The starting design is a helical minibinder of 67 residues that lies against a STAS/SEC14 domain-containing protein from Cytophagales. Every structure and verdict on binding here comes from prediction, and none has been measured.

Starting design: SREEEIAEAQRELRELAEAVLRGEVSDEEIERVLKRLAAFLIENDAIDSELKEKVSEAIIKLREAAQ

Target, possibly one domain of the full protein: MIYNNYYKFSYKPEINRLYIAIKGFWRTKEDVSGYVEDLGKILLLTEKNFTLLTDLREMKTSPKEIEEIHLAAQKELLKFGLRQTAEVVESSLVQSQTHRYSKNSEMPLEQFDSIEKAEAFLDEIALNITVV

This is the structural model for those sequences.
């Protein structure tokens, strides 16, 4: 587990699932300068075809300069063999912002309004990986 | 000691990652060892950016070869 006031990373090895929680208002690149580096550390623990749950319920909209940090993170996730992302969002403004990010990166992503729905979706994806 | 365990893990991780990058080793057991050493170092806040990037490249190479 890696965390601070702006983000939290955790990983469940038994289901090969990475968890990211975005917190607060990301005002400048300096606020979150360690985000991609910390993601790179937790990615070392994953296995190929890992699933990702991103909890965005506490996320606020961000200035445009923050976009490149999210895009860099998405690129790293794809390099490590990300199979599928489920995002949990409650804000329509945040939903629109993160949708734009996923279009730019070719990220395999679906959005949900609860953790329970996102987990159920990813459980089905993971079953398809292991059953084959 | 913990300090000796950390230094040994750093050395072993670097050597193994470099061997993977040179193409000298490439099986699934190697990735498992890389992850075990990395987990120990991350837990002890003992992996710097250079080592992290080297291990990252090695893991990516191993996962691509398994395709």
């Amino acid at each position: 587990m890696i965390y601070n006031n702006y983000y939290k990373f955790s990983y469940k090895p038994e289901i090969n699932r990475l968890y990211i929680a975005i917190k607060g208002f990301w005002r400048t690149k300096e606020d979150v300068s360690g985000y991609v580096e910390d993601l790179g550390k937790i990615l070392l623990l994953t296995e190929k075809n890992f699933t990702l749950l991103t909890d965005l319920r506490e996320m606020k909209t961000s200035p445009k300069e923050i976009e490149e940090i999210h895009l860099a993170a998405q690129k790293e996730l794809l390099k490590f063999g990300l199979r599928q992302t489920a995002e949990v969002v409650e804000s329509s403004l945040v939903q629109s912002q993160t949708h734009r990010y996923s279009k730019n990166s070719e990220m395999p992503l679906e959005q949900f309004d609860s953790i329970e729905k996102a987990e159920a979706f990813l459980d089905e994806i993971a079953l398809n990986i292991t059953v084959v | 000691s913990r300090e000796e365990e950390i230094a040994e893990a750093q050395r072993e991780l670097r050597e193994l990652a470099e061997a993977v990058l040179r193409g000298e080793v490439s099986d699934e057991e190697i990735e498992r060892v890389l992850k075990r050493l990395a987990a120990f170092l991350i837990e002890n806040d003992a992996i710097d950016s250079e080592l992290k990037e080297k291990v990252s490249e090695a893991i990516i190479k191993l996962r691509e070869a398994a395709q």

The binder's second and third helices cover the target's hydrophobic Leu44, Leu45 and Phe80. Charged target residues flank this patch: Glu37 and Lys41 on a helix, Glu47 and Lys48 on a loop. Each round changes the best binder so far, called the baseline, and is judged against it.

In the binder's second helix, Lys35 lies against target Leu44 and Leu45, hydrogen-bonds to the Thr46 backbone and forms a salt bridge with Glu47. Binder Ala39 grazes target Leu45. What do Lys35Met and Ala39Ile do?

Result: Predicted affinity falls sharply, and no reliable placement emerges. Methionine cannot make lysine's polar bonds, which may explain the loss, though the bulkier isoleucine could contribute.

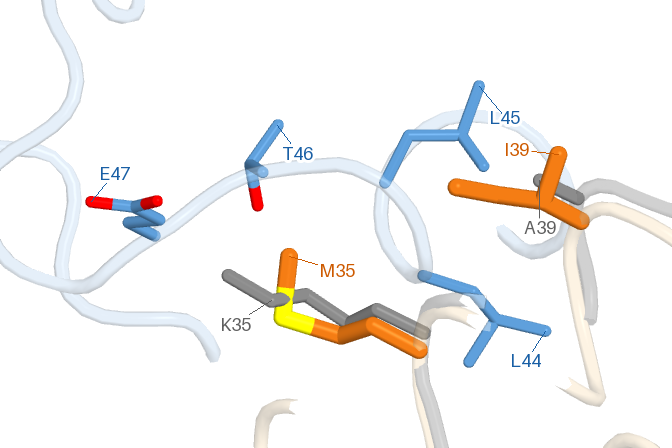
Lys35Met and Ala39Ile, old side chains gray and new ones orange, with target Leu44, Leu45, Thr46 and Glu47 in blue. Here and below, any dashes link polar atoms that lie close in one sampled model; the description keeps to bonds found in a majority of the models.

Binder Ile42, in the second helix, touches target Lys41 and Leu45, while binder Val55, in the third, meets target Leu44. What if both shrink, through Ile42Val and Val55Ala?

Result: The design ranks higher and becomes the baseline. Both smaller residues keep their partners, although binder Lys35 leaves target Leu45. Less bulk may let the helices settle more comfortably, but neither change can be credited alone.

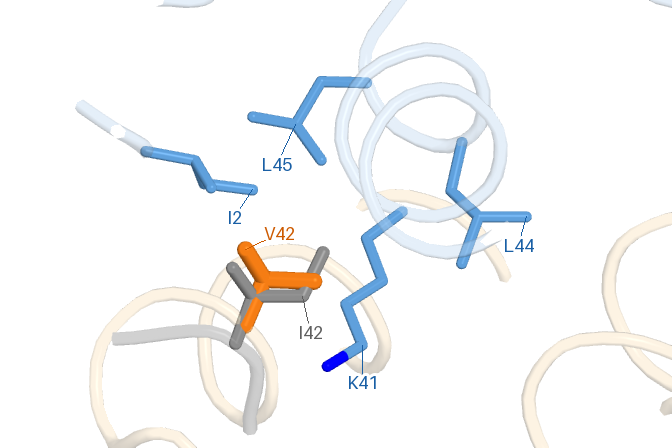
Ile42Val beside target Ile2, Lys41, Leu44 and Leu45.

The binder's new Ala55 rests on target Leu44, and its terminal Gln67 on target Lys48. How do Ala55Pro and Gln67Ala fare?

Result: Computed binding goes down steeply, leaving the binder's position uncertain. Proline lacks the backbone hydrogen that a helix bonds through, so a distorted third helix is the likely cause.

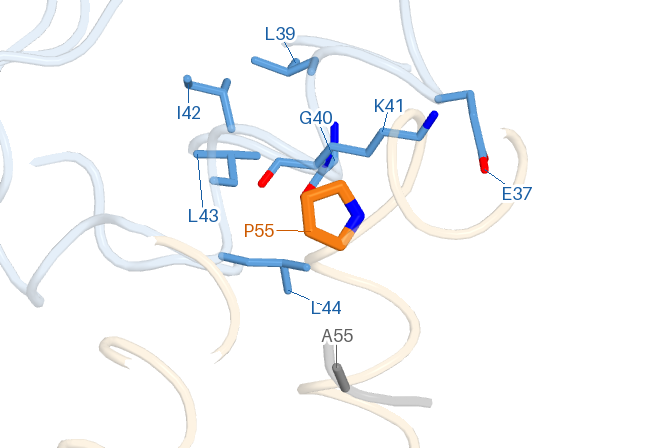
Ala55Pro overlaid on the baseline pose, near target Glu37, Gly40, Lys41 and Leu44.

Binder Ala38 contacts target Leu44 from the second helix, and binder Glu53, in the third, sits near the like charge of target Glu37. What follows from Ala38Ile and Glu53Tyr?

Result: The pair is predicted to destabilize the complex greatly. Isoleucine still reaches Leu44, and tyrosine finds no steady partner. Binder Ile47 loses target Lys41, and binder Arg63 stops resting against target Phe80, suggesting that extra bulk at position 38 may wedge the surfaces apart.

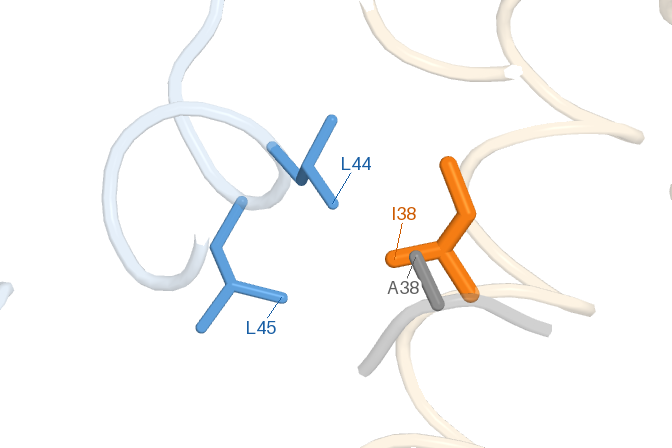
Ala38Ile with target Leu44 and Leu45.

From the third helix, binder Arg63 hydrogen-bonds to target Thr46, Lys48 and the Phe80 backbone, and lies along Glu47, Lys48 and Phe80. Binder Ala39 now rests on target Leu45. What about Ala39Arg with Arg63Gly?

Result: Predicted binding is greatly reduced. The new arginine reaches target Pro13 and Leu45, but glycine holds nothing, and binder Ser56 and Ile59 both lose Phe80. Removing Arg63 probably frees this end of the helix.

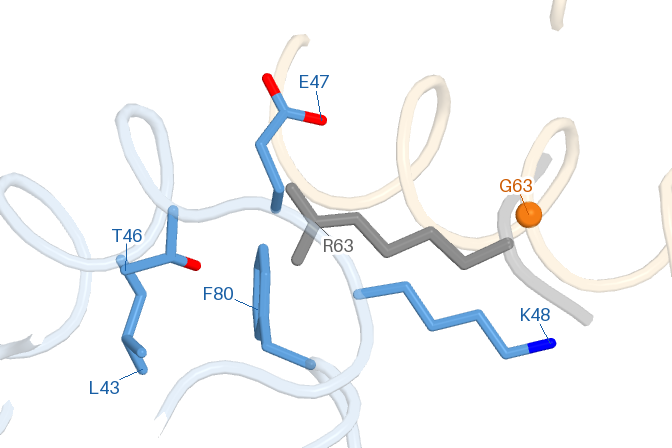
Arg63Gly facing target Thr46, Glu47, Lys48 and Phe80.

Asp45, in a binder loop, just brushes target Lys41, and binder Glu53 remains near target Glu37. Where do Asp45Glu and Glu53Leu lead?

Result: The design ranks lower. Neither new residue makes a lasting contact, and binder Ala55 loses target Leu44. Removing a repulsion might be expected to help, and the contacts do not clearly explain the decline.

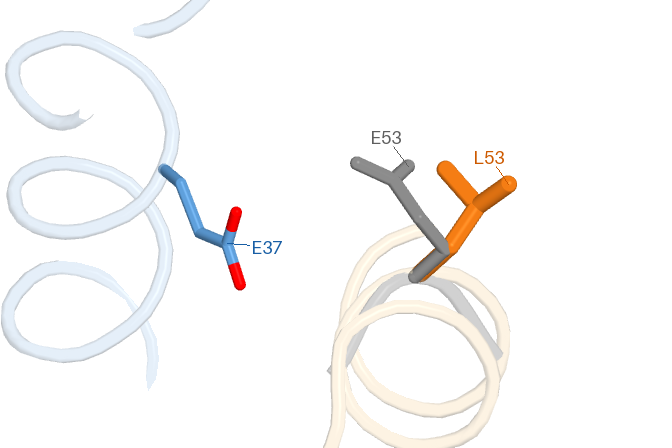
Glu53Leu near target Glu37.

Ala55Ser puts a hydroxyl beside target Leu44, while Arg63Gln shortens and neutralizes the side chain bonded to target Thr46 and Phe80. How does the complex respond?

Result: Predicted affinity falls. Serine still touches Leu44, but glutamine keeps only a contact with target Lys48, and binder Ile59 loses Phe80. Glutamine seems unable to reproduce arginine's hydrogen bonds, though a polar serine beside leucine may also cost something.

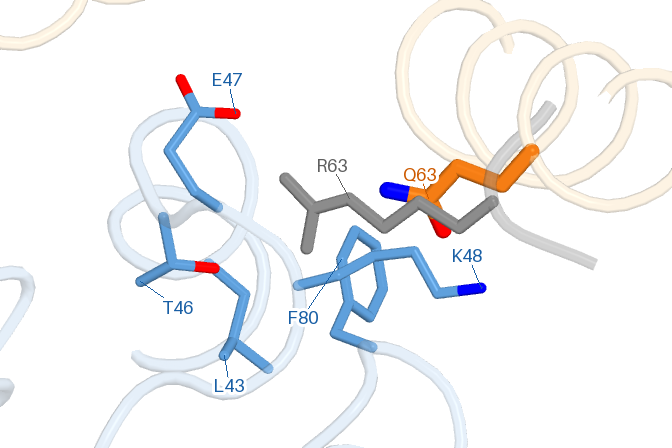
Arg63Gln with target Thr46, Glu47, Lys48 and Phe80.

Binder Lys52, early in the third helix, lies across target Glu37, Gly40 and Lys41 and forms a salt bridge with Glu37. The binder's loop residue Asp27 has no steady target partner. What comes of Asp27Gly and Lys52Asn?

Result: Computed binding goes up, and both changes join the baseline. Asparagine hydrogen-bonds to the Glu37 backbone and still touches Lys41, while binder Glu53 no longer sits close to Glu37. A short, neutral side chain may suit this spot of mixed charge, although the glycine could help indirectly through the fold.

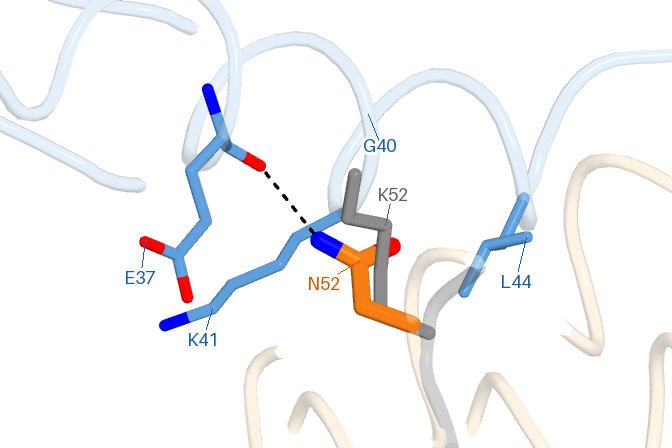
Lys52Asn among target Glu37, Gly40, Lys41 and Leu44.

The binder's loop residue Asp48 skims target Glu37, and its third-helix Ser56 meets target Phe80. What is the effect of Asp48Asn and Ser56Pro?

Result: This variant ranks far lower. Proline touches target Leu44 as well as Phe80, but the asparagine has no stable contact and binder Val42 loses target Lys41. Strain from a proline within the helix plausibly outweighs the added contact.

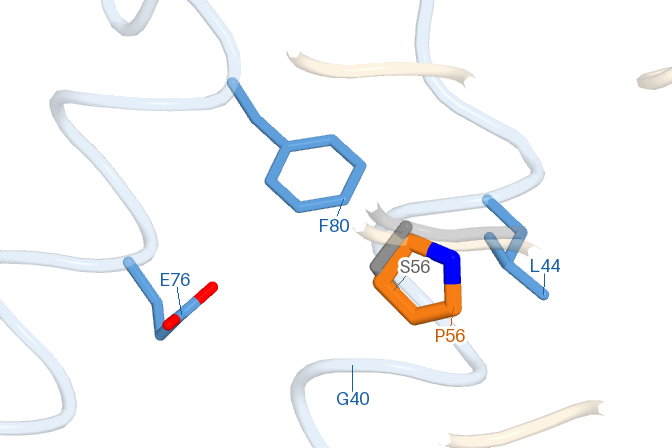
Ser56Pro beside target Gly40, Leu44, Glu76 and Phe80.

Binder Ile47 leans on target Lys41 from the loop between the contacting helices, and binder Arg63 bonds to the target loop around Thr46. What happens with Ile47Glu and Arg63Gln?

Result: Predicted binding is much reduced, with no dependable arrangement of the complex. The fall is larger than in the earlier round with Arg63Gln, hinting that isoleucine's nonpolar contact matters, but the baseline and accompanying change both differ.

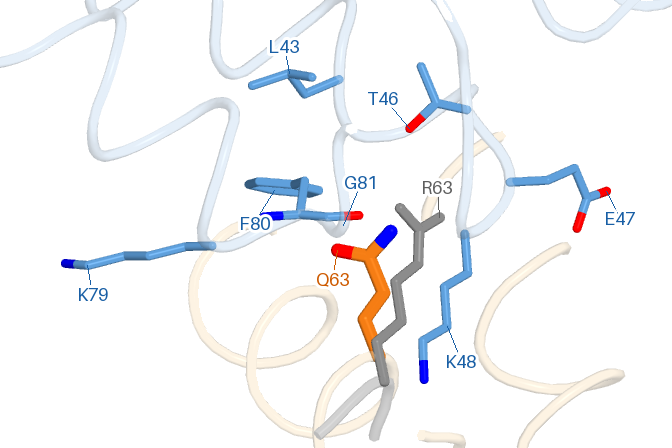
Arg63Gln placed on the baseline pose, by target Thr46, Glu47, Lys48 and Phe80.

Binder Asn52 bonds to the backbone of target Glu37 and touches Lys41. Further along the third helix, Ile59 spans target Leu44 and Phe80. How do Asn52Glu and Ile59Leu compare with the baseline?

Result: Predicted affinity falls a long way. Glutamate contacts target Glu37, Gly40 and Lys41 and bonds to the Lys41 backbone, but brings its negative charge close to Glu37. Leucine keeps isoleucine's partners, while binder Arg63 no longer lies against Phe80. Repulsion, altered branching or both may be responsible.

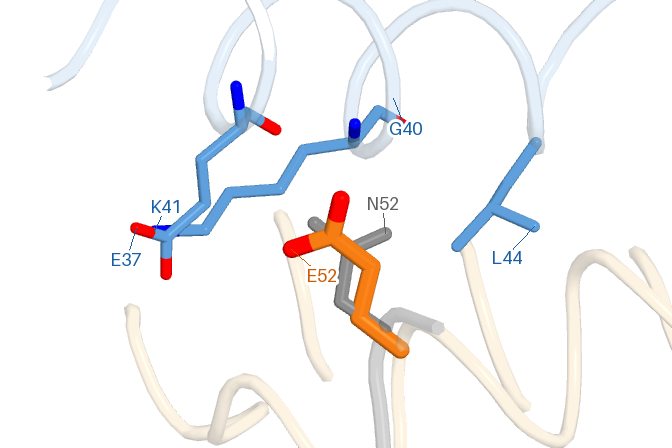
Asn52Glu with target Glu37, Gly40, Lys41 and Leu44.

Suppose Ile59Ala trims the side chain on target Leu44 and Phe80, and Arg63Ser trims the one bonded around target Thr46. What then?

Result: The changes are predicted to destabilize the complex severely. Alanine only grazes Leu44 and Phe80, and serine scarcely reaches target Lys48. Binder Val42 gains target Leu45, but binder Ile47 loses target Lys41. The short side chains probably leave the third helix with too little grip.

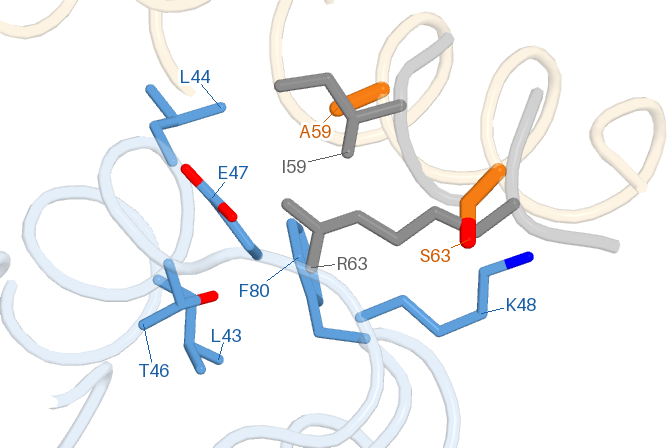
Arg63Ser and Ile59Ala opposite target Leu44, Thr46, Lys48 and Phe80.

Binder Asp48 lightly touches target Glu37, and binder Ala66, at the end of the third helix, lightly touches target Lys48. What do Asp48Glu and Ala66Glu bring?

Result: Predicted binding is essentially unchanged, and the baseline stays. Binder Glu48 has no steady partner, and Glu66 merely brushes the target lysine without forming a salt bridge. These edge positions appear to contribute little.

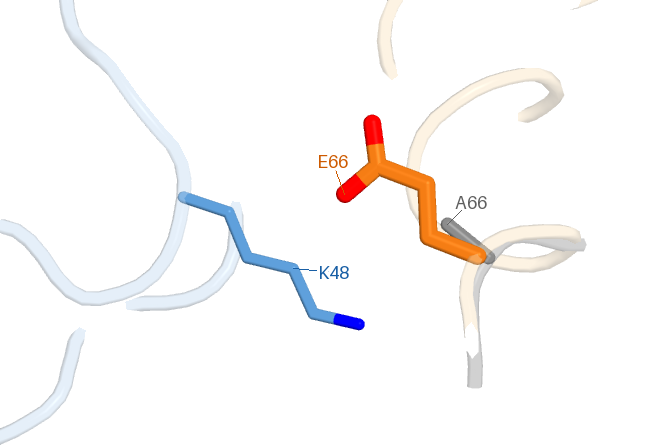
Ala66Glu near target Lys48.

Ile47Asp replaces the loop residue resting on target Lys41, and Arg63Glu reverses the charge beside target Thr46, Glu47 and Phe80. Which way does this round go?

Result: Computed binding goes down sharply, and the binder has no convincing placement. Glutamate cannot donate arginine's hydrogen bonds and may repel Glu47, while aspartate gives up a nonpolar surface. Either could account for the loss.

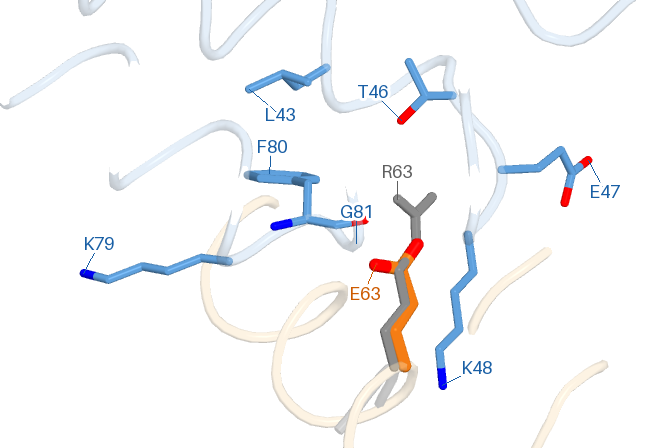
Arg63Glu superimposed on the baseline pose, with target Thr46, Glu47, Lys48 and Phe80.

Binder Ala38 and Ile59 approach target Leu44 from different helices, with Ile59 also on target Phe80. What if both become aromatic, through Ala38Tyr and Ile59Trp?

Result: The design ranks far lower, and its docking is uncertain. Rings often suit hydrophobic patches, but there is probably too little room for this pair around Leu44.

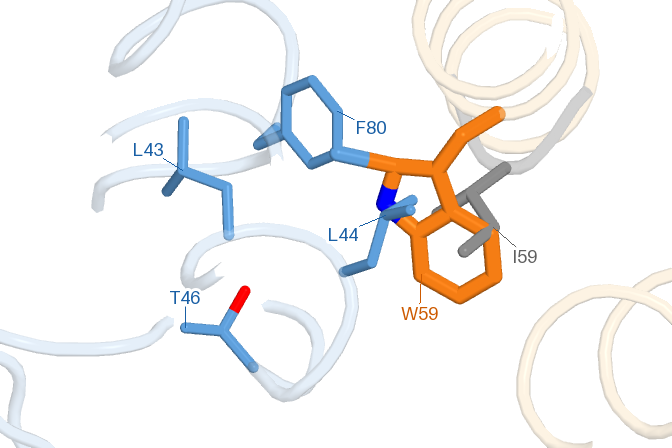
Ile59Trp beside target Leu43, Leu44, Thr46 and Phe80.

Binder Lys35 still bonds to the backbone of target Thr46 and pairs with Glu47, while binder Ala66 skims target Lys48. What should we expect from Lys35Glu and Ala66Gly?

Result: Predicted affinity falls steeply, and no trustworthy pose is found. The charge reversal likely turns attraction to Glu47 into repulsion, and glycine may also fray the helix end.

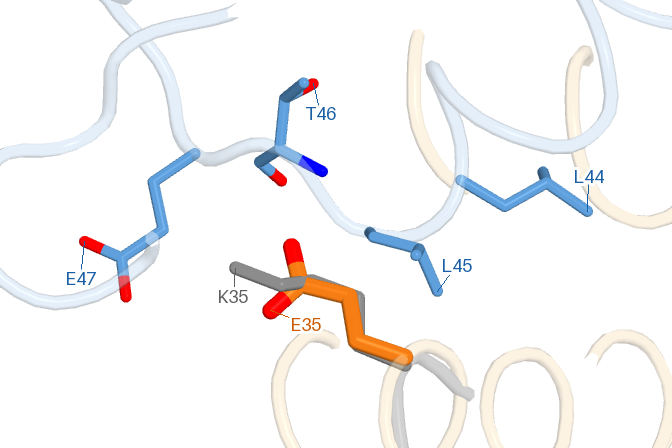
Lys35Glu with target Leu44, Leu45, Thr46 and Glu47.

In the second helix, binder Leu34 makes no lasting target contact, while its neighbor Lys35 engages target Thr46 and Glu47. How do Leu34Met and Lys35Arg turn out?

Result: Predicted binding is improved, and both changes are carried forward. Arginine keeps the salt bridge and lies along target Leu45 and Glu47, without the Thr46 bond. Binder Ala39 gains target Leu45 and binder Val42 gains target Ile2, while binder Ile59 loses target Leu44. Arginine may help by offering more surface with the same charge. Methionine has no steady target contact but could act through the fold.

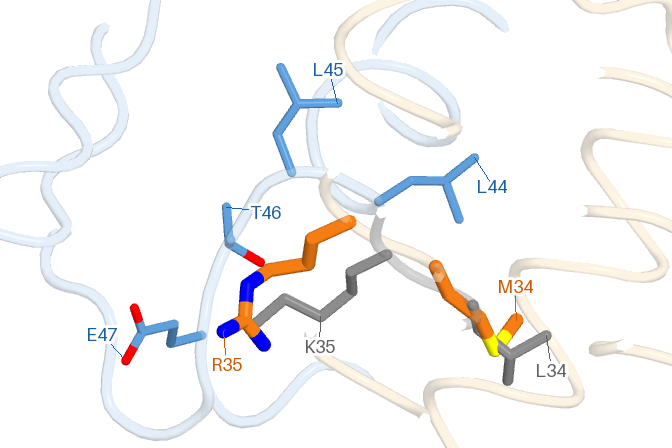
Lys35Arg and Leu34Met by target Leu44, Leu45, Thr46 and Glu47.

Binder Asn52 holds the backbone of target Glu37 and touches Lys41, and binder Ile59 rests on target Phe80. What do Asn52Asp and Ile59Leu produce?

Result: Computed binding goes down greatly, and the binder shifts. Aspartate forms a salt bridge with Lys41 but nears the like charge of target Asp38, and leucine only grazes target Leu44 and Leu45. The second helix slides toward target Pro13, giving up contacts with Leu44 and Lys41. Both acids tried at position 52 come with Ile59Leu, so charge and shape cannot be separated as causes.

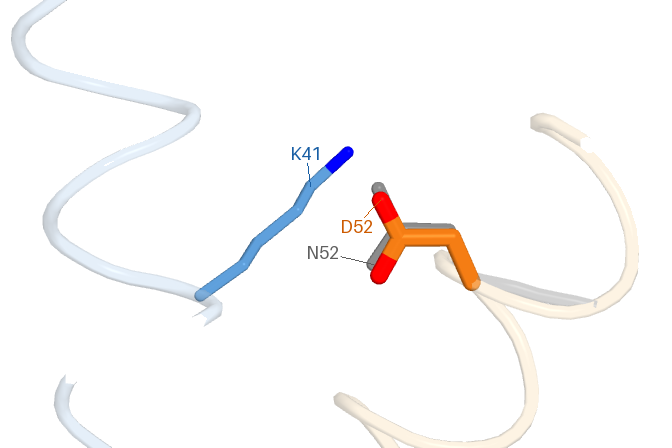
Asn52Asp beside target Lys41, with the baseline binder laid onto the new pose.

The best design overall carries Asp27Gly, Leu34Met, Lys35Arg, Ile42Val, Lys52Asn and Val55Ala. It ranks far higher than the start, and its interface is predicted with confidence.

Final design: SREEEIAEAQRELRELAEAVLRGEVSGEEIERVMRRLAAFLVENDAIDSELNEKASEAIIKLREAAQ

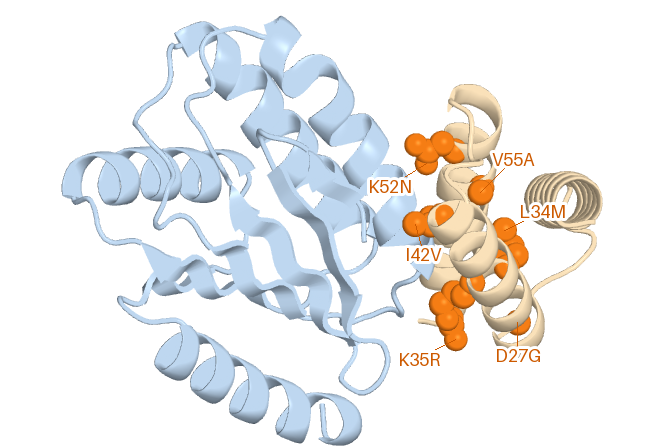
The whole final complex, target pale blue and binder pale orange, with side chains that differ from the start as orange spheres.

So what does this target want? Because the changes come in pairs, the lesson for any one position is an inference. The predictions favor positive, hydrogen-bonding side chains beside the target's Thr46 to Lys48 loop: binder Arg35 pairs with target Glu47, and binder Arg63 bonds to target Thr46 and the Phe80 backbone. Every variant that gives up either charge ranks lower.

Over the hydrophobic patch, the predictions favor compact residues, with binder Ala38 and Ala55 on target Leu44, binder Ala39 on target Leu45, and binder Val42 against target Ile2 and Lys41. The binder's Ser56, Ile59 and Ile60 cover target Phe80. Its nonpolar Ile47 rests on target Lys41, and its neutral, polar Ser49 and Asn52 hydrogen-bond to target Glu37.

The predictions disfavor designs with proline inside the third helix, bulky side chains crowding target Leu44, replacements for binder Ile59, or acidic residues at binder positions 35, 47, 52 and 63.